# Side-chain substitutions in a minibinder against dihydroneopterin triphosphate diphosphatase

The surface covered by the binder on dihydroneopterin triphosphate diphosphatase, an enzyme from Pseudomonadota, comprised an exposed β-strand, the loops around it and the end of a neighbouring helix. The 65-residue minibinder paired its first strand with the target's strand and laid two helices alongside. All structures and effects on binding described here were computed, and none was tested experimentally.

Target sequence: MKLPESVLVVVHTSALDVLILERTDHPGYWQSITGSRDAIDEPLLTTCARELEEETGFTAAPQQFDDWKLSHRFEIYAHWRHRYAAGVTHNVEHVFGLCLPHRFEPRLDPREHLQFCWLNWRAAADACFSWTNVEAIQRLGRPRADRAI

Starting binder: QDVLFGDANGNSFLLTEDDVAELMAAFDEFDEKAMNDPGGRARFQRALSQLIRRALRRRLRRRRR

A model of the two together, with the target as the first chain:
Amino acid sequence: MKLPESVLVVVHTSALDVLILERTDHPGYWQSITGSRDAIDEPLLTTCARELEEETGFTAAPQQFDDWKLSHRFEIYAHWRHRYAAGVTHNVEHVFGLCLPHRFEPRLDPREHLQFCWLNWRAAADACFSWTNVEAIQRLGRPRADRAI
Amino acid sequence: QDVLFGDANGNSFLLTEDDVAELMAAFDEFDEKAMNDPGGRARFQRALSQLIRRALRRRLRRRRR
């Protein structure tokens, strides 16, 4: 059973190429790195590093992830509700970034993802199926008022 | 700009100029109005998936020759 607290990790280069992965369980659904905590006391930066390695084979230290201090609470899609304990209806997703100097070639697990691509942030945002993922990538490419100060 | 893509079997390639042009045409058809249209977004997402799959099949076929 999944815990209803997760990370979204926007993996990108300094040139704003963004890594997205196509889900095996729903072809056509592209996303950034995402996954739930494994335990109630797992630090979220540890979740980021673990999920990145599991989904791509890429190892990054927890300190390399930038905490955007942004979270969203959203209703779990009905077709995924069975992955959670009874009575769980909402997930809290915490947004992080990982800025790399160069693209890399993920080693995908075909049980989880079919394909990957690196796209410019505008196209990547358009390709992602989740609105929280879209918003996160758009924040990456567009300055916010608080970042301008 | 070049687009790096790959599959779950350890294959990765850059899209050809023709494939990039096809992707950009699909993006151009997905204009500001289409961003608020669930059908338009879904079409772009499927077009991306199909383009990548087709490009991959093309590259793997050439490797066998």

Each candidate was made from, and compared with, the best design so far, called the template.

## The paired strand and the second helix

With L4N, in its first strand, the binder was predicted to bind far more loosely. Leucine had rested against target R103, E105 and W118, whereas asparagine kept only the contact with W118, including the backbone hydrogen bond. Strand pairing apparently needed the support of a nonpolar side chain here.

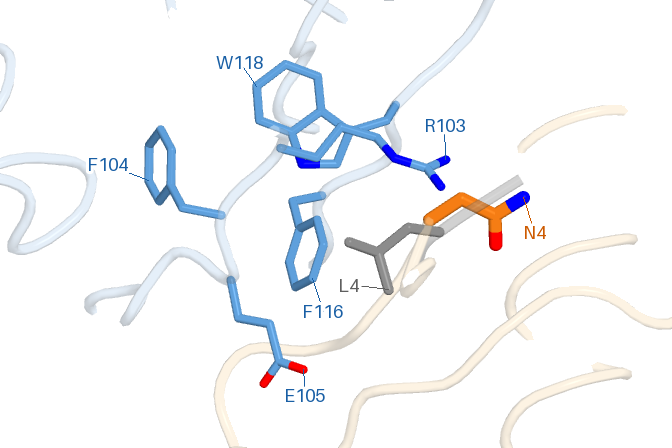
L4N beside target R103, E105 and W118, with the old side chain in gray, the new one in orange and target residues in blue. Throughout, dashed lines are the polar contacts of just the one model drawn; only those that persist from model to model count as bonds in the text.

When the second helix was modified through Q45N, predicted affinity fell. Glutamine had formed hydrogen bonds to the backbone of target A127 and C128. Asparagine lost the bond to C128, probably because its amide sits on a chain one methylene shorter.

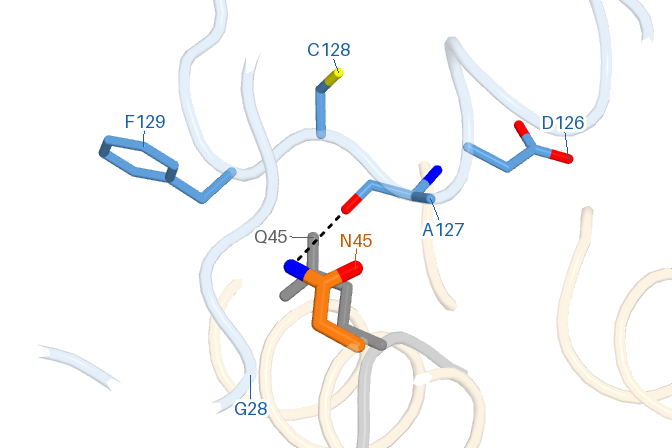
Q45N beside target A127, C128 and F129.

The prediction for D2E, in the N-terminal loop, was simply far worse. Both acids formed a salt bridge and a backbone hydrogen bond with target R103. Elsewhere, binder S12 and F30 lost packing while Q45 and I52 gained some, so the contacts did not clearly explain so large a decline.

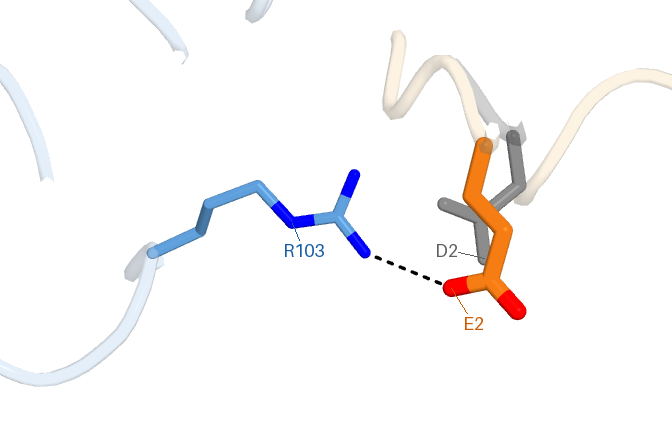
D2E beside target R103.

The Q45K substitution greatly reduced predicted affinity, and the binder could not be placed reliably on the target. Lysine may have been a poor replacement for the amide that had bonded to the backbone of target A127 and C128.

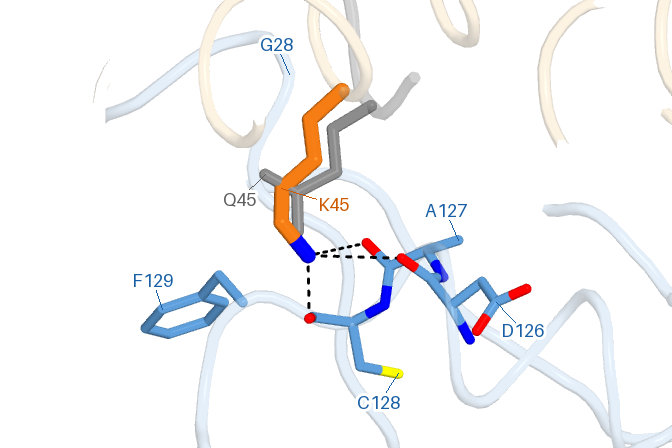
Q45K near target A127 and C128.

## The binder's loops and the target helix

The A8P/L14Q/F30M variant's modelled affinity sank far below the template's, with no dependable binding geometry. Binder A8, in the loop between the strands, had shared a backbone hydrogen bond with target L114, which proline, lacking an amide hydrogen, might have disrupted. Its effect could not be separated from those at L14, which had only grazed target R103, and F30, which had lain against target D126.

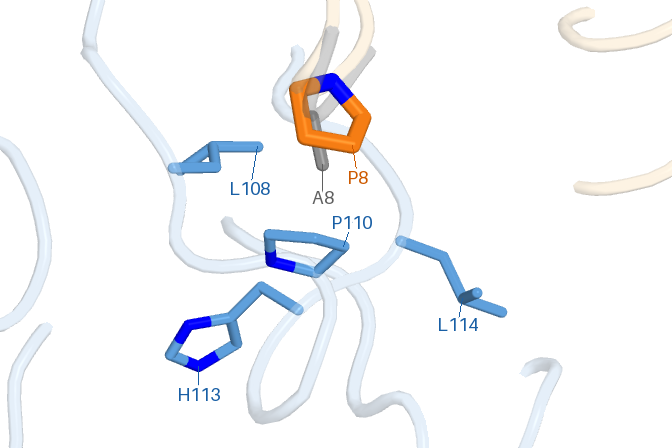
A8P near target L108, P110 and L114.

Had F27H/Q45M/R53H been adopted across the two helices, the target would have been held more weakly, according to the prediction. Binder H27 gained a hydrogen bond to target D126, but M45 lost the bonds to the target backbone and H53 lost the salt bridge to target E22. These losses plausibly outweighed any gain.

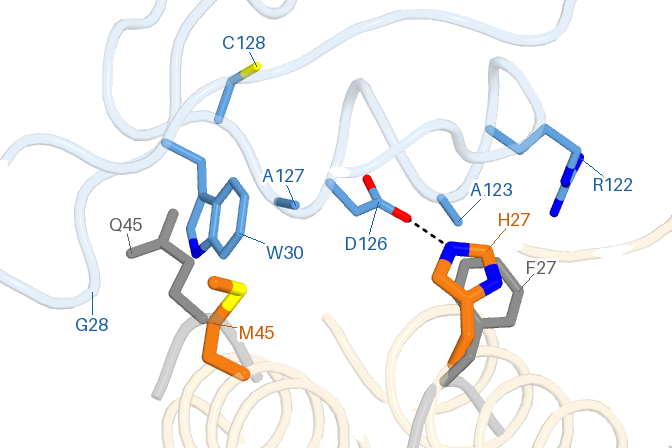
Q45M and F27H among target R122, D126, A127 and C128.

As for M35L, in the loop between the helices, the binder was expected to bind more loosely. Leucine touched target D126, where methionine had made no lasting contact. A nonpolar group beside a carboxylate may have offered little, but the cause remained unclear.

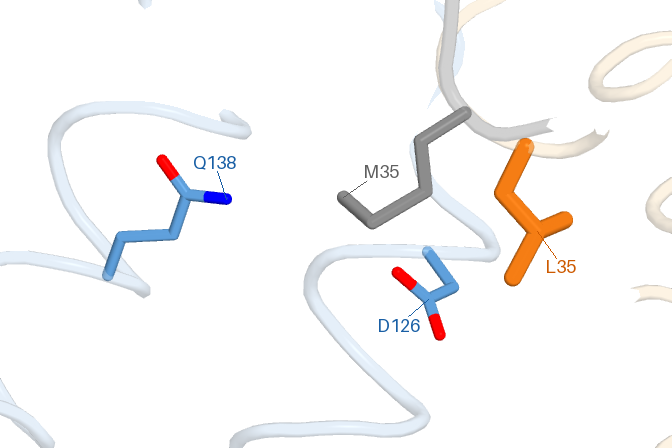
M35L near target D126 and Q138.

Modification through D7E/S12G/M35Q lowered the computed affinity. In the second strand, binder S12 had hydrogen-bonded to target E105 and packed against it and F116; glycine offered only a backbone bond to E105. Position 7 stayed marginal to the interface and position 35 outside it. Lost packing or added flexibility could have contributed, although no substitution was isolated.

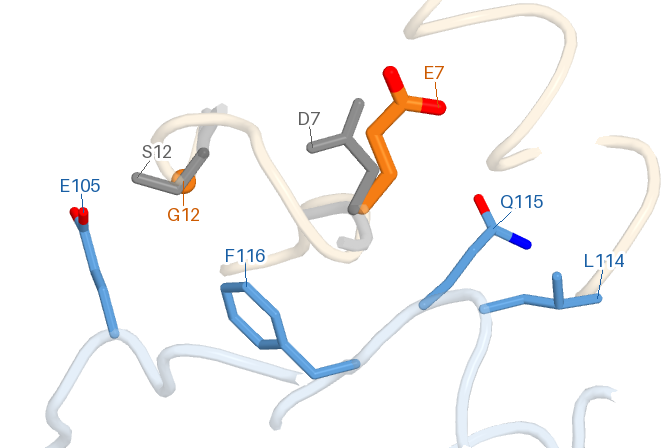
S12G and D7E beside target E105, L114, Q115 and F116.

## The centre of the interface and its rim

In short, G6M/A8F/L48I was predicted to be far worse, and no trustworthy complex emerged. Binder G6 and A8 had paired with the backbone of target F116 and L114, while L48 had nestled against target W30, C117 and L119. Added bulk along the strand, or a β-branched residue in the helix, may have spoiled that fit.

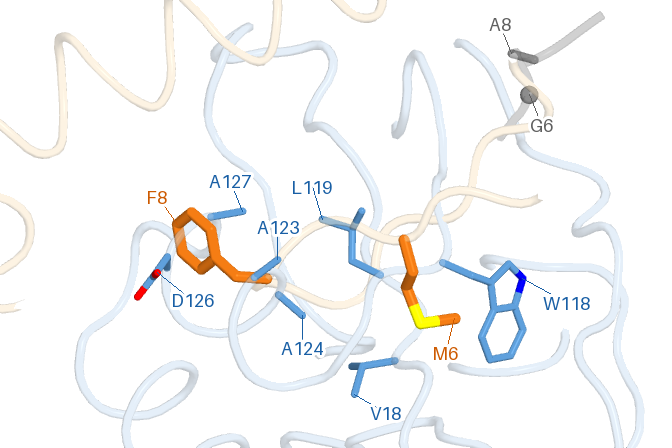
A8F and G6M, with the variant laid onto the template's pose, shown with target W118, L119, A123 and D126.

The D2E/F5M/S49V substitutions sharply reduced modelled affinity. Binder M5 reached target W30 as well as C117, but position 2 lost its salt bridge, and valine could not replace the hydrogen bonds from binder S49 to target E22 and W30. The binder also shifted, drawing F27 away from the target helix, so the damage was probably distributed.

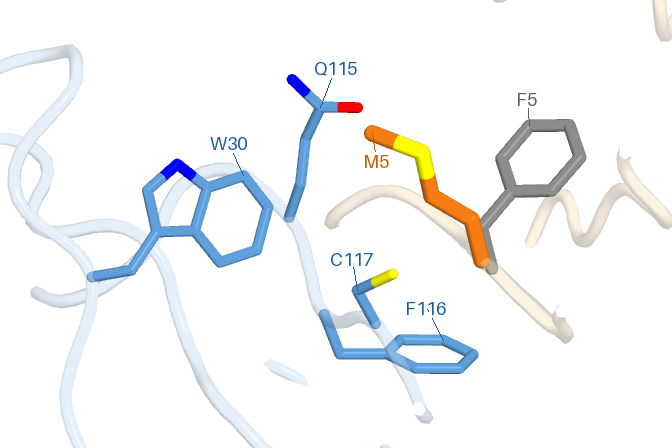
F5M beside target W30 and C117.

The A42R variant's predicted affinity rose above the template's. Alanine, in the second helix, had made no persistent contact, whereas arginine lay against target Y29. Its long side chain and flat guanidinium group suit an aromatic neighbour, and presumably extended the interface. A42R was carried forward as the first change to the template.

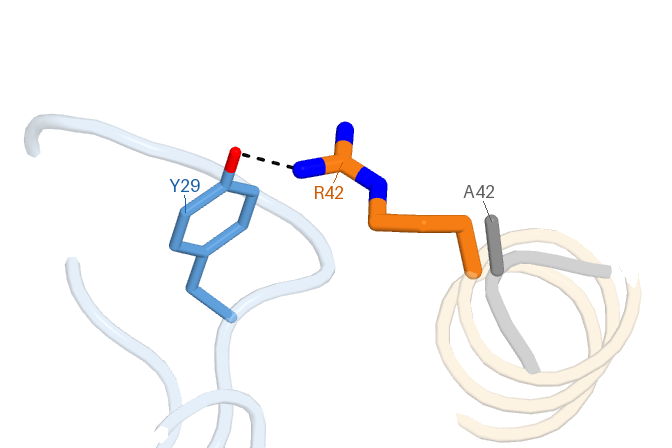
A42R beside target Y29.

## The N-terminal segment and the first helix

Had D2E been adopted on this new template, the predicted hold on the target would have been weaker. The salt bridge and backbone bond to target R103 again survived, leaving the preference for aspartate unexplained.

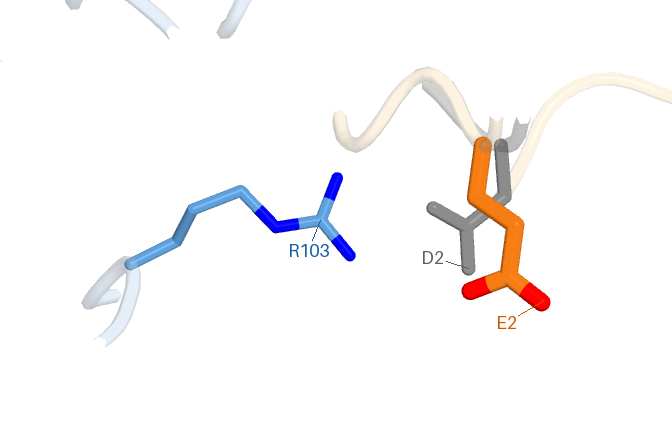
D2E next to target R103.

With F27H alone, in the first helix, the binder was predicted to bind more tightly. Histidine preserved the ring's packing against target R122, A123 and D126 and added a hydrogen bond to D126, a likely advantage on this charged patch. F27H joined the template, and the result suggested that Q45M, R53H or both had held back the earlier combination.

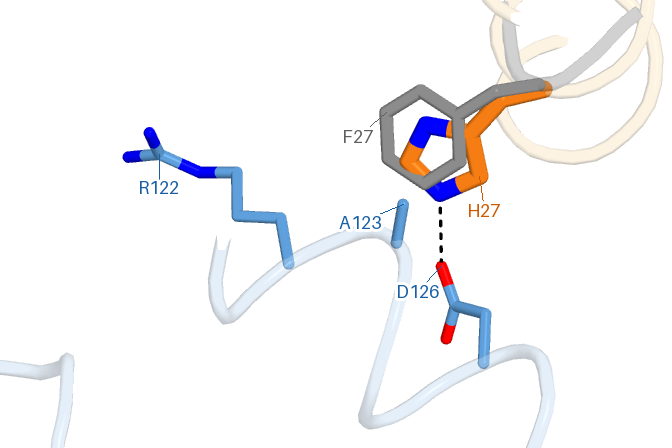
F27H beside target R122, A123 and D126.

When the binder was altered through L4F/G40A/R62E, its computed affinity rose. In this template, binder L4 had touched target R103 and W118; phenylalanine also covered F104, E105 and F116 while keeping the backbone pairing. Positions 40 and 62, in the second helix, stayed out of steady contact. The broader aromatic surface was a plausible explanation, but alanine may also have stabilised the helix, and the contributions were not separated. All three substitutions were carried forward.

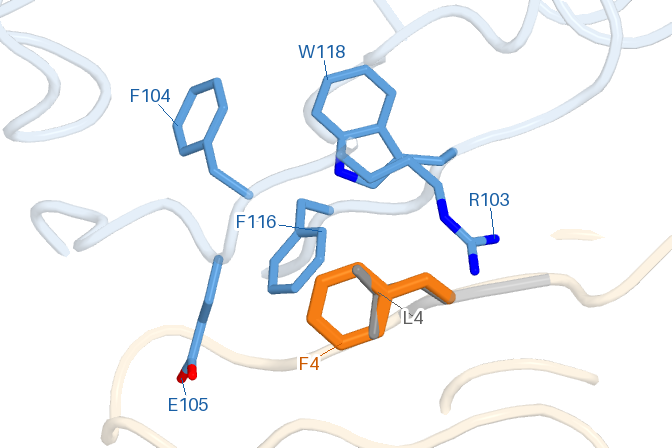
L4F among target R103, F104, E105, F116 and W118.

The modelled verdict on F5K/A8P/S49N was far worse, with the binder's placement left uncertain. The candidate put a charge where binder F5 had met target C117, introduced proline at the backbone link to target L114, and replaced the serine bonded to target E22 and W30. Any of these could have been responsible.

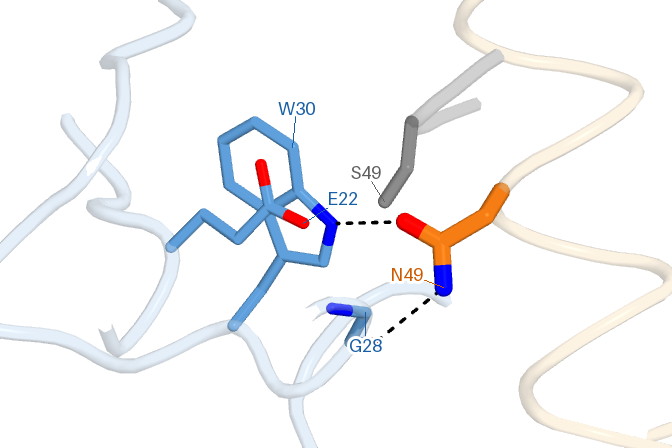
S49N near target E22, G28 and W30.

The F5L substitution reduced predicted affinity. Leucine still touched target C117, but binder L48 lost its contact with that residue, while binder I52 gained contacts with target C117 and W30. The larger ring may have organised this nonpolar cluster better.

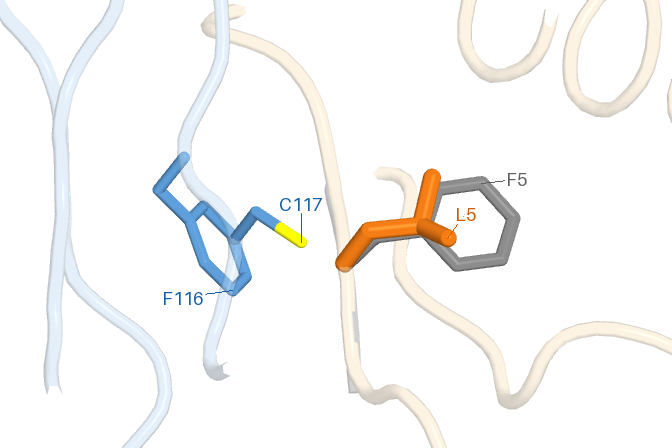
F5L beside target F116 and C117.

The V3W variant's expected affinity dropped far below the template's. In the N-terminal loop, tryptophan kept valine's contact with target L119 and reached A123, yet binder F5 lost contact with target C117, and binder S12 with target F116. The bulky indole seemed to unsettle the adjoining strands.

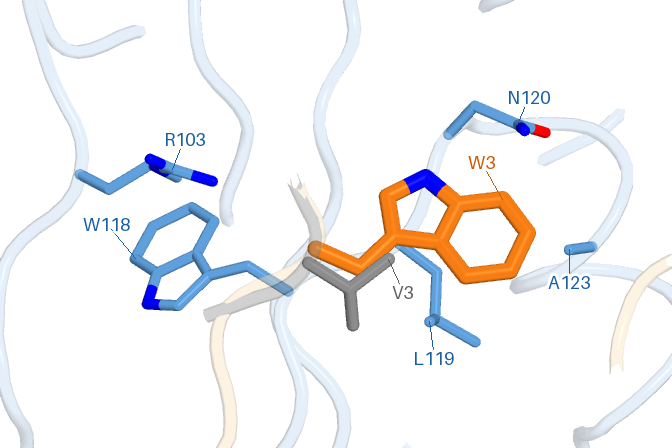
V3W near target W118, L119 and A123.

Had the reversion H27F been adopted, the target would have been held more weakly in the model. Packing against target R122, A123 and D126 persisted, but the hydrogen bond to D126 disappeared, supporting the inference that this bond gave histidine its advantage.

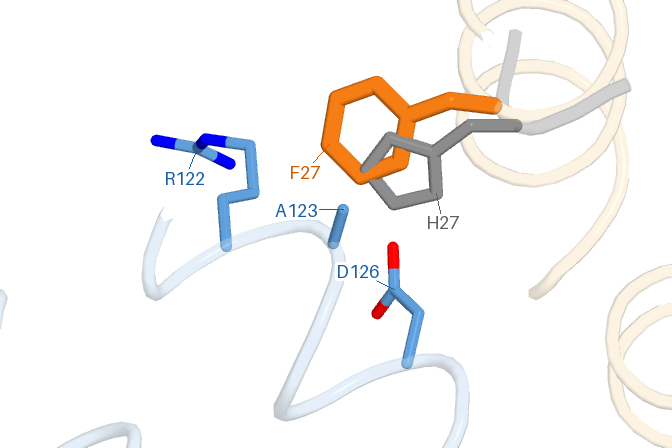
H27F beside target R122, A123 and D126.

## The second strand

With S12A, the binder was predicted to bind about as tightly as the template. Alanine stayed against target E105 but gave up the hydrogen bond to it and the contact with target F116, implying that the hydroxyl contributed little overall. The template kept serine.

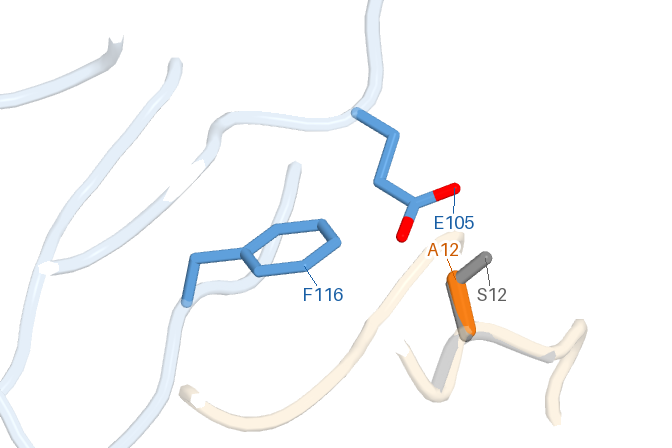
S12A beside target E105 and F116.

## The interface as a whole

The best design carried L4F/F27H/G40A/A42R/R62E and was predicted to bind far better than the starting binder.

Its sequence was: QDVFFGDANGNSFLLTEDDVAELMAAHDEFDEKAMNDPGARRRFQRALSQLIRRALRRRLRERRR

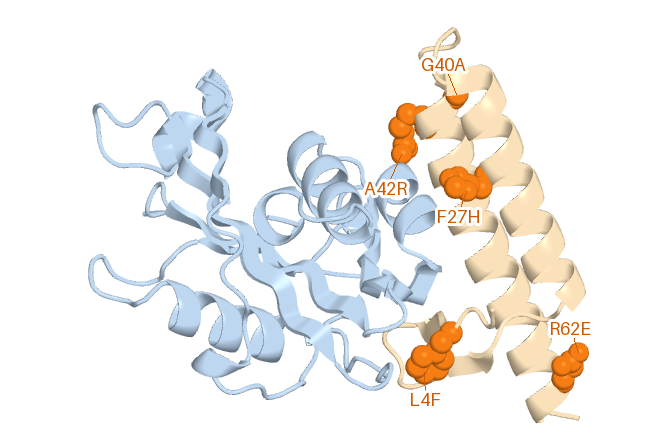
The whole final complex, with the target in pale blue, the binder in pale orange and side chains that differ from the start as orange spheres.

The predictions favoured a binder that paired its backbone at positions 4, 6 and 8 with target W118, F116 and L114. Along this segment they favoured compact valine at 3, phenylalanine at 5 and a large nonpolar residue at 4, where the best design had phenylalanine. Small residues remained at 6 and 8, and position 12 accepted serine or alanine. Aspartate was preferred to glutamate at 2, although its salt bridge was absent from the final model.

In the binder's helices, the favoured residues were a hydrogen-bonding histidine at 27 for target D126, arginine at 42 for target Y29, and glutamine at 45 to reach the backbone of target A127 and C128. The best design also retained nonpolar L48 against target W30, C117 and L119, and polar S49 and R53 facing target E22, although these three were varied only in combinations.

The predictions argued against asparagine at binder position 4, tryptophan at 3, leucine at 5 or 35, and a shorter or positively charged residue at 45. Proline at 8, bulky residues at 6 and 8, and glycine at 12 were also suspect, on the weaker evidence of combined substitutions.